User: The target is a Macro domain-containing protein from Tissierellia.
Target sequence: MDIRVVSESIFDIESDCIVYFVDNAFSSEDTMELVSKAGDRLLDVFSKISSFATGEFKIVPAFNLKTTYVIISSIPQRIENEEDEKFLEEIFSNILSGIEKYEFNTIAVDVTRLSNSYSSKHSEVFKRFLRNVKKDIVVFMCK
Starting binder: MELLERYAFRDDDGLVVVLMHYRDDRDGKTFPIIEVKPPDSEVPPPPGYTAEEGIDLIRRLRRAF

The two are predicted to dock like this:
Amino acid sequence: MDIRVVSESIFDIESDCIVYFVDNAFSSEDTMELVSKAGDRLLDVFSKISSFATGEFKIVPAFNLKTTYVIISSIPQRIENEEDEKFLEEIFSNILSGIEKYEFNTIAVDVTRLSNSYSSKHSEVFKRFLRNVKKDIVVFMCK
Amino acid sequence: MELLERYAFRDDDGLVVVLMHYRDDRDGKTFPIIEVKPPDSEVPPPPGYTAEEGIDLIRRLRRAF
């Protein structure tokens, strides 16, 4: 796994896709900055999305962003034990499996937002997961 | 937005994938929305493709952008 720590925002980086984490409520508060950067057409896309269970992810157009697609990933709000950590790792594994199969080569993730909006444990699990995965994908860790 | 077509399949890792192809009324351009669900999910009807056919379609649509 080629992991690159960068100072660029996920909203400004040129990549095949960005990964944006939400909870199953899919609230406007979780997506407000994404919509402001990608544009109002993203709201129209969101109006067509039905329920959003934890562990699902969606790939949608990125519209006004420099990236081509946004991966919206529903993750658990809390990590209380090793079973929760395993579940989160399975979510990340499923995302990378899709990325590889769909022939995306570069992805960007805002690890600061992951820590701040969820917890330092979420970002720790993500970083640990990336160290243990052997895929031919470039991951930008944006701050 | 107008839904043009919808396909569902289970991939070779067991993930349930739903591909929706939309036209945006504002400019007439088309785009995909792809939903990916955990392996314990049911494939929603109607299933449209084998895993191989579905993945090939996603790759083709991705390249069109």
Every structure here, and every gain, loss or tie, is a computational estimate rather than a measurement.

The first mutant combines p.Leu15Gly, p.Phe31Asp and p.Ile58Val. These binder residues touch target Asn94, Val45 and Pro61, and Tyr102, respectively. Does it undermine the starting binder?

Advisor: Yes, predicted binding falls sharply. Gly15 loses contact, while Val58 keeps it. Asp31 forms a salt bridge with target Arg41 but leaves Val45. Lost hydrophobic packing may outweigh that bridge, though no edit is isolated.

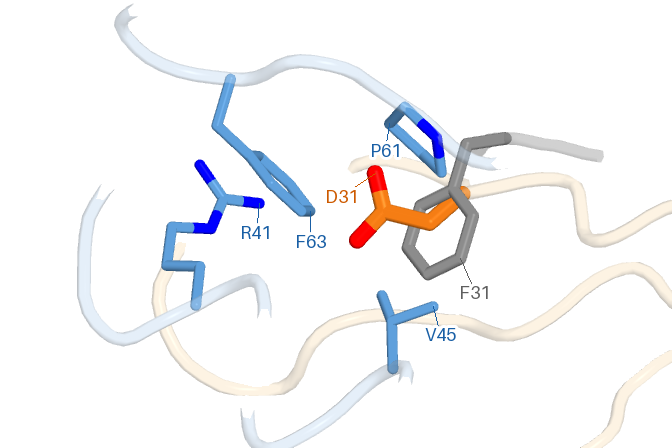
Close-up of p.Phe31Asp with target Arg41, Val45, Pro61 and Phe63; the old side chain is gray, the new orange and the target blue. The close-ups each come from a single predicted structure, whose polar contacts are dashed; the text counts only contacts that most of the models share.

User: Binder Arg62, in the helix, touches target Tyr69 and Phe104, hydrogen-bonds to Tyr102's backbone and pairs with Glu103. Does the binder attach better after p.Arg62Ala?

Advisor: Yes, it is predicted to, and this becomes the parent sequence. Ala62 keeps both ring contacts and hydrogen-bonds to target Tyr69 through its backbone. A small side chain probably lets the helix settle closer.

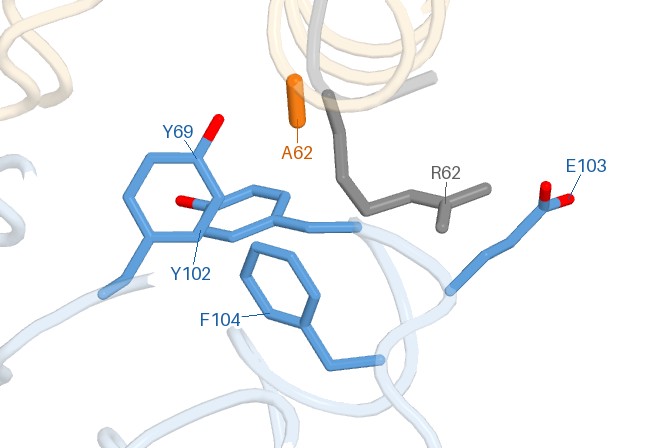
Close-up of p.Arg62Ala with target Tyr69, Tyr102, Glu103 and Phe104.

User: Binder Met1 rests against target Asp44, Val45 and Lys48. Is the binder worse after p.Met1Glu?

Advisor: Yes, predicted binding is weaker. Glu1 pairs with target Lys48 but leaves Val45 and sits near the negative Asp44. Repulsion and lost hydrophobic contact likely outweigh the pairing.

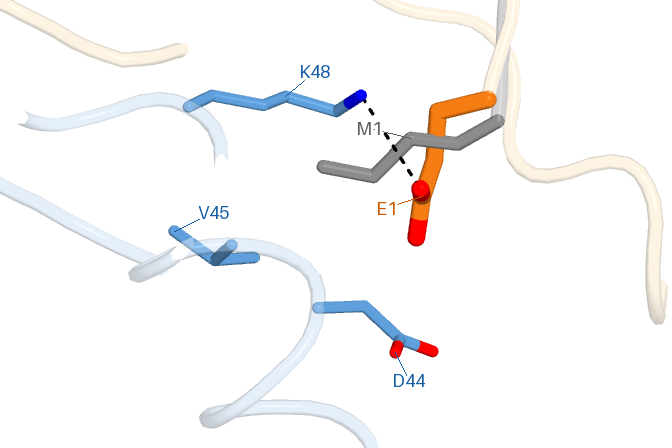
Close-up of p.Met1Glu with target Asp44, Val45 and Lys48.

User: Binder Ile55 lies against target Lys101 and Tyr102, and binder Leu61 grazes target Tyr69. Are p.Ile55Asp and p.Leu61Val likely to make it stickier?

Advisor: No, the prediction is less sticky. Val61 still only grazes. Asp55 bridges to target Lys101 but leaves Tyr102, and binder Ala62 loses its ring packing, suggesting that the helix shifts.

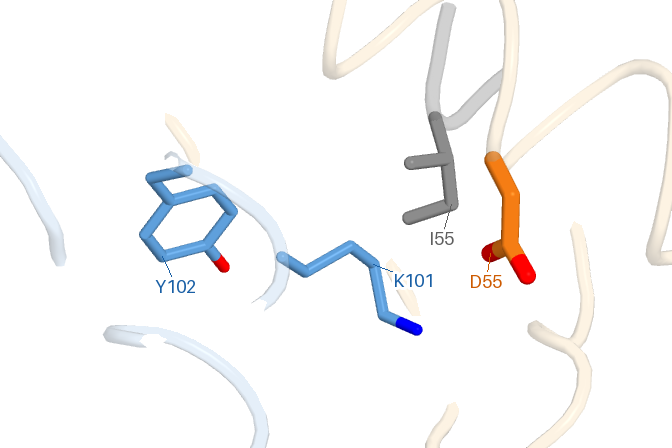
Close-up of p.Ile55Asp with target Lys101 and Tyr102.

User: Binder Leu15 touches target Asn94, binder Glu35 bonds with target Ser50 and Lys58, and binder Val36 pairs backbones with target Phe57. Do p.Leu15Arg, p.Glu35Lys and p.Val36Ala undermine the parent sequence?

Advisor: Yes, severely in the prediction. Arg15 hydrogen-bonds to target Asn94 and Ser97, and Ala36 keeps the backbone pairing. Lys35 loses the bonds to target Ser50 and Lys58; placing lysine beside lysine plausibly contributes.

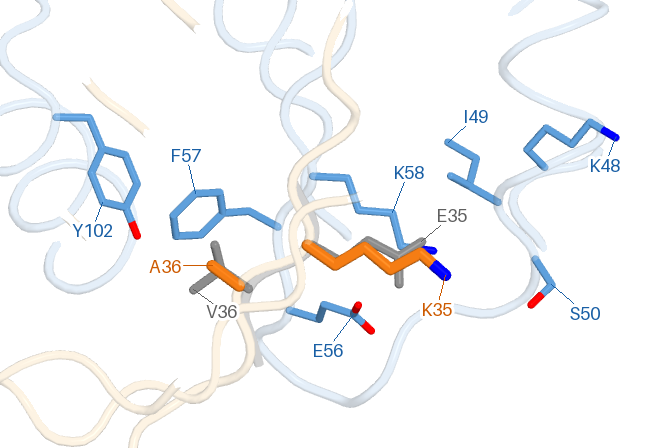
Close-up of p.Glu35Lys and p.Val36Ala with target Ser50, Glu56, Phe57 and Lys58.

User: Binder Tyr22, on a strand, leans on target Lys48. Does p.Tyr22Trp improve attachment?

Advisor: No, predicted attachment is about as before, so the parent sequence stays. Trp22 meets the same lysine, and either ring can presumably cover its hydrocarbon stem.

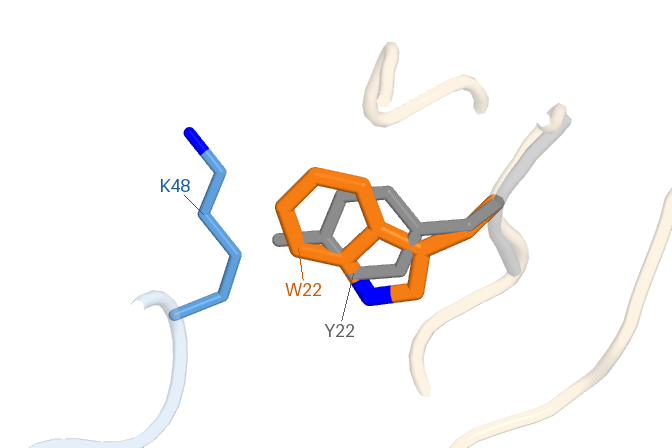
Close-up of p.Tyr22Trp with target Lys48.

User: Binder Leu15 meets target Asn94; binder Phe31 covers target Val45, Pro61 and Phe63; binder Ala62 meets target Tyr69 and Phe104. Is the binder worse with p.Leu15Phe, p.Phe31Val and p.Ala62Gln?

Advisor: Yes, it is expected to bind worse. Phe15 keeps its contact, but Val31 retains only target Pro61 and Gln62 only target Phe104. Position 31 may now be too small and position 62 too large.

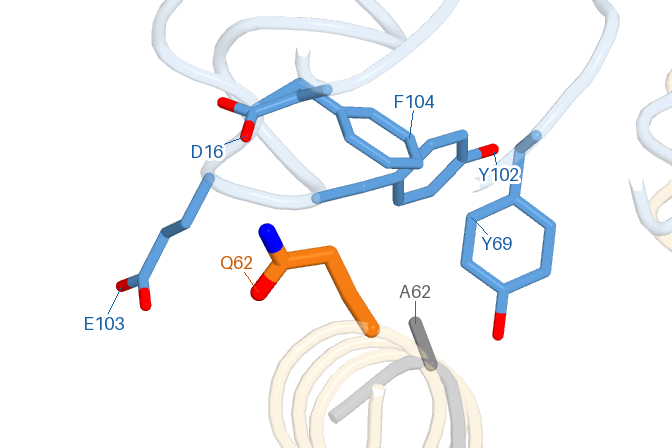
Close-up of p.Ala62Gln with target Tyr69, Tyr102, Glu103 and Phe104.

User: Binder Asp13, in a loop, bonds with target Ser97 and Lys101, while binder Leu61 skims target Tyr69. Should p.Asp13Tyr and p.Leu61Glu make it stickier?

Advisor: No, it is modelled as far less sticky. Glu61 gains a backbone hydrogen bond to target Tyr69, but Tyr13 merely touches aspartate's former partners. Binder Ile55 and Arg59 also leave target Tyr102. Either loss could matter.

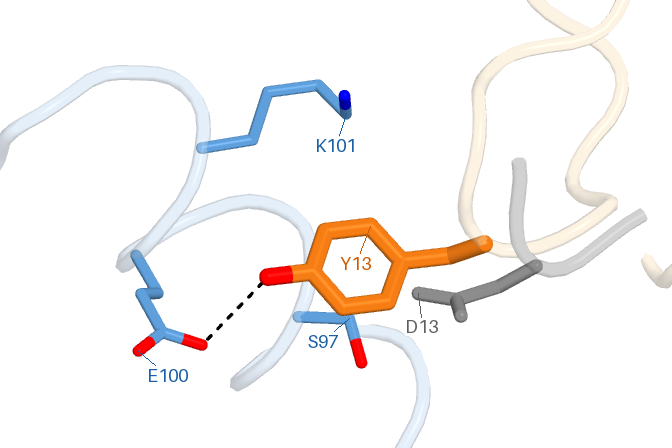
Close-up of p.Asp13Tyr with target Ser97, Glu100 and Lys101.

User: Binder Met1 covers target Asp44, Val45 and Lys48, binder Tyr22 shares that lysine, and binder Ile34 pairs backbones with target Ile59. Do p.Met1Asn, p.Tyr22Lys and p.Ile34Tyr undermine the parent sequence?

Advisor: Yes, the predicted loss is large. Asn1 and Lys22 hardly reach the target. Tyr34 keeps the pairing and touches target Tyr102, which binder Ile55 and Arg59 stop packing against. Crowding is possible, but the effects cannot be separated.

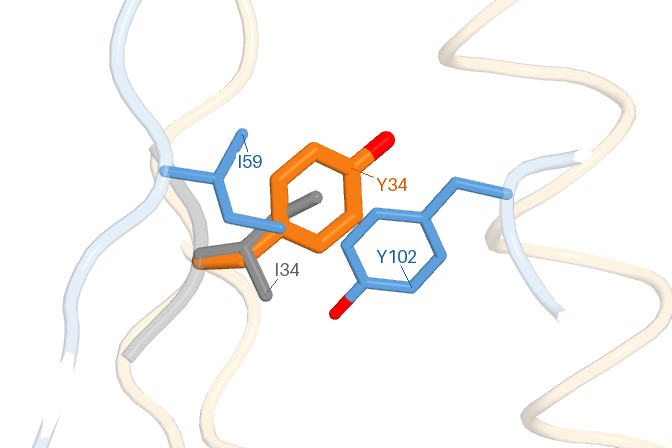
Close-up of p.Ile34Tyr with target Ile59 and Tyr102.

User: Binder Leu15 sits by target Asn94, and binder Phe31 on target Val45, Pro61 and Phe63. Is attachment better with p.Leu15Arg and p.Phe31His?

Advisor: No, computed attachment is much poorer. Arg15 hydrogen-bonds to target Asn94, but the more polar His31 loses target Val45, as aspartate and valine do. That patch seems to prefer phenylalanine, although position 15 changes in each of those mutants too.

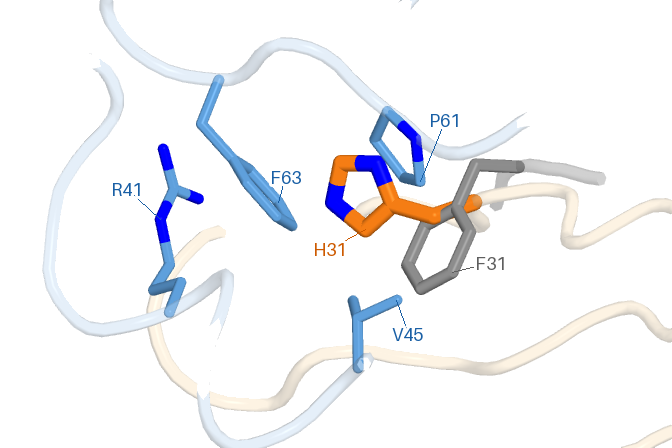
Close-up of p.Phe31His with target Arg41, Val45, Pro61 and Phe63.

User: Binder Tyr22 touches target Lys48, and the terminal binder Phe65 touches target Pro61, Thr68 and Tyr69. Is the binder worse after p.Tyr22Trp and p.Phe65Tyr?

Advisor: No, it is predicted to bind better, and both edits enter the parent sequence. The rings keep their partners, and binder Ile34 gains target Tyr102. Since p.Tyr22Trp alone is neutral, Tyr65 probably helps, perhaps jointly with it. No hydrogen bond from the added hydroxyl appears to explain why.

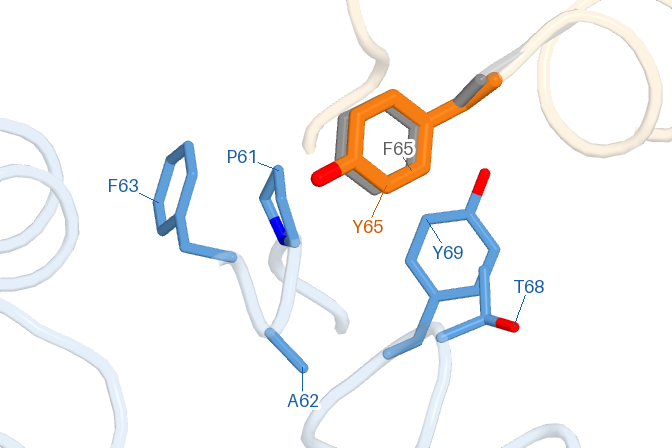
Close-up of p.Phe65Tyr with target Pro61, Phe63, Thr68 and Tyr69.

User: Binder Arg26, in a loop, pairs with target Asp44 and lies against the like-charged target Arg41. Is p.Arg26Tyr likely to add stickiness?

Advisor: No, the prediction is essentially unchanged, and the edit is not kept. Tyr26 still touches target Arg41. Losing an attraction and a repulsion together may cancel out.

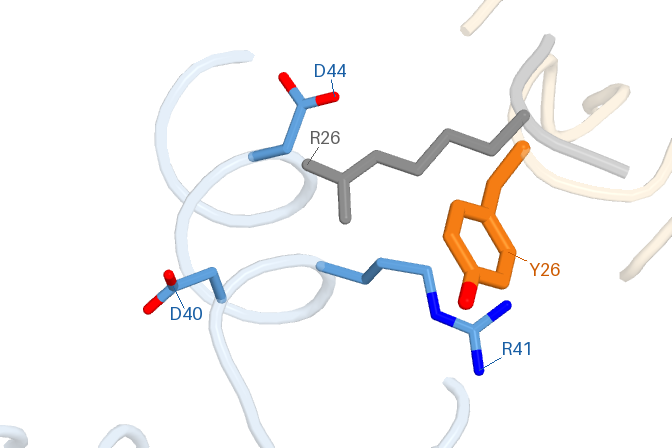
Close-up of p.Arg26Tyr with target Asp40, Arg41 and Asp44.

User: Binder Tyr65 lies across target Pro61, Thr68 and Tyr69. Does p.Tyr65Arg undermine the parent sequence?

Advisor: Yes, predicted binding drops. Arg65 hydrogen-bonds to target Thr68 but leaves Pro61 and Tyr69, whose rings probably suit an aromatic partner better.

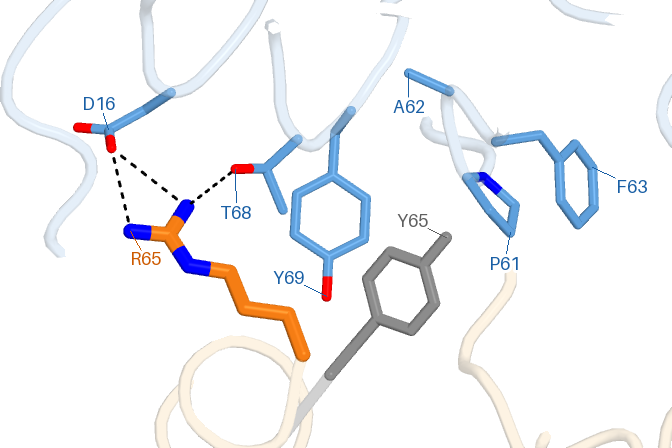
Close-up of p.Tyr65Arg with target Pro61, Thr68 and Tyr69.

User: Binder Pro44, in a loop, has no lasting hold on the target. Does p.Pro44Glu improve attachment?

Advisor: No, it is modelled about as before, and the parent sequence stays. Glu44 also lies outside the interface, which likely explains the tie.

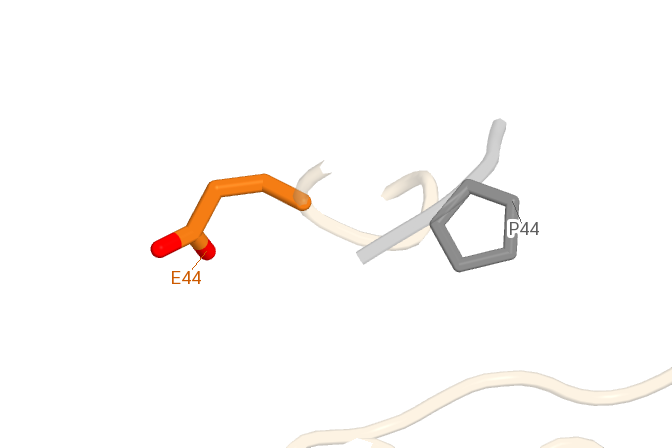
Close-up of p.Pro44Glu, with the old binder laid onto the new pose and no target residue near enough to draw.

User: Binder Arg26 meets target Arg41 and Asp44, while binder loop residues Pro46 and Tyr49 make no consistent contact. Is the binder worse with p.Arg26Tyr, p.Pro46Thr and p.Tyr49Met?

Advisor: No, predicted binding improves, and all three join the parent sequence. Tyr26 touches target Arg41, while Thr46 and Met49 stay clear. Binder Lys37 gains a salt bridge to target Glu56, though it also nears target Lys58. With p.Arg26Tyr neutral alone, the loop edits may act indirectly; their contacts offer no explanation.

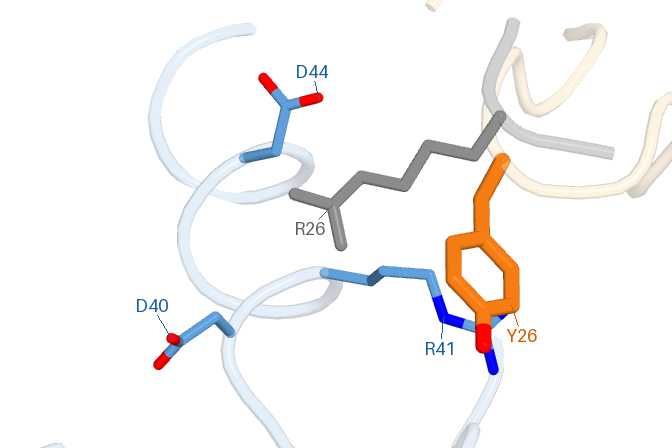
Close-up of p.Arg26Tyr with target Asp40, Arg41 and Asp44.

User: Binder Asp11 pairs with target Lys101, binder Ile58 touches target Tyr102, and binder Tyr65 covers target Pro61, Thr68 and Tyr69. Should p.Asp11Asn, p.Ile58Met and p.Tyr65Phe make it stickier?

Advisor: No, it is predicted to be much less sticky. Met58 keeps its contact, but neutral Asn11 loses the salt bridge and Phe65 retains only target Tyr69. Both losses may contribute.

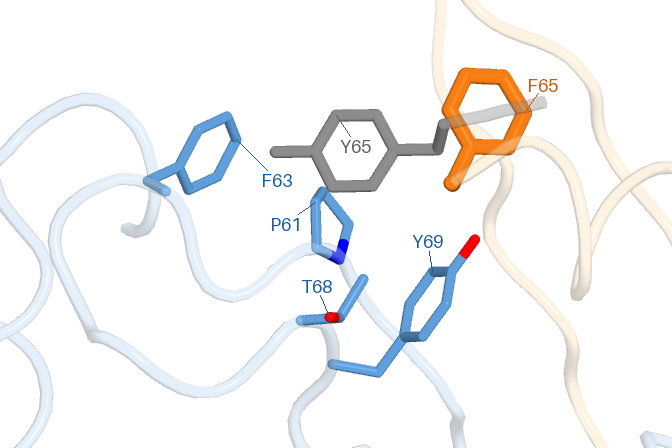
Close-up of p.Tyr65Phe with target Pro61, Phe63, Thr68 and Tyr69.

User: Which design is best overall?

Advisor: The one carrying p.Tyr22Trp, p.Arg26Tyr, p.Pro46Thr, p.Tyr49Met, p.Arg62Ala and p.Phe65Tyr. It is predicted to bind far better than the start, with a confidently modelled interface.
Final binder: MELLERYAFRDDDGLVVVLMHWRDDYDGKTFPIIEVKPPDSEVPPTPGMTAEEGIDLIRRLARAY

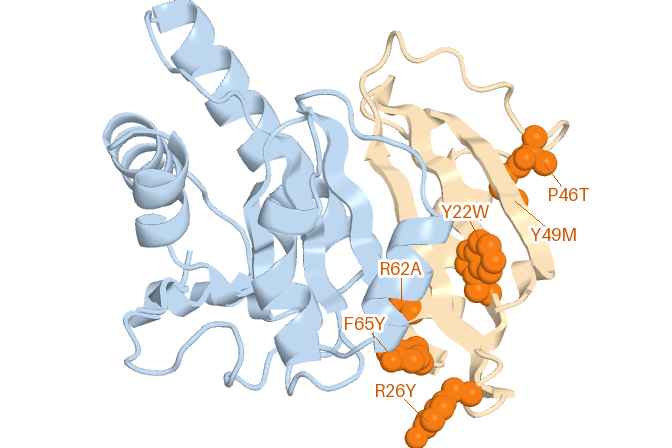
The whole final complex, with the target pale blue, the binder pale orange and side chains that differ from the start as orange spheres.

User: What does this target want from a binder?

Advisor: The predictions favor a strand that pairs binder Ile34 and Val36 with target Ile59 and Phe57, flanked by hydrophobic contacts. Binder Met1 and Phe31 cover target Val45, and binder Ile55 and Ile58 meet target Tyr102. Around target Tyr69, they favor a small residue at binder position 62 and an aromatic, preferably tyrosine, at 65. Either tyrosine or tryptophan at binder position 22 suits target Lys48.

They also favor acids at binder positions 11 and 13 facing target Lys101, and at 35 facing target Lys58, though that evidence comes from combined edits. They disfavor removing those acids, putting long side chains at 62, and trading hydrophobic packing at 1, 31, 55 or 65 for a charge, even when a new salt bridge or hydrogen bond forms.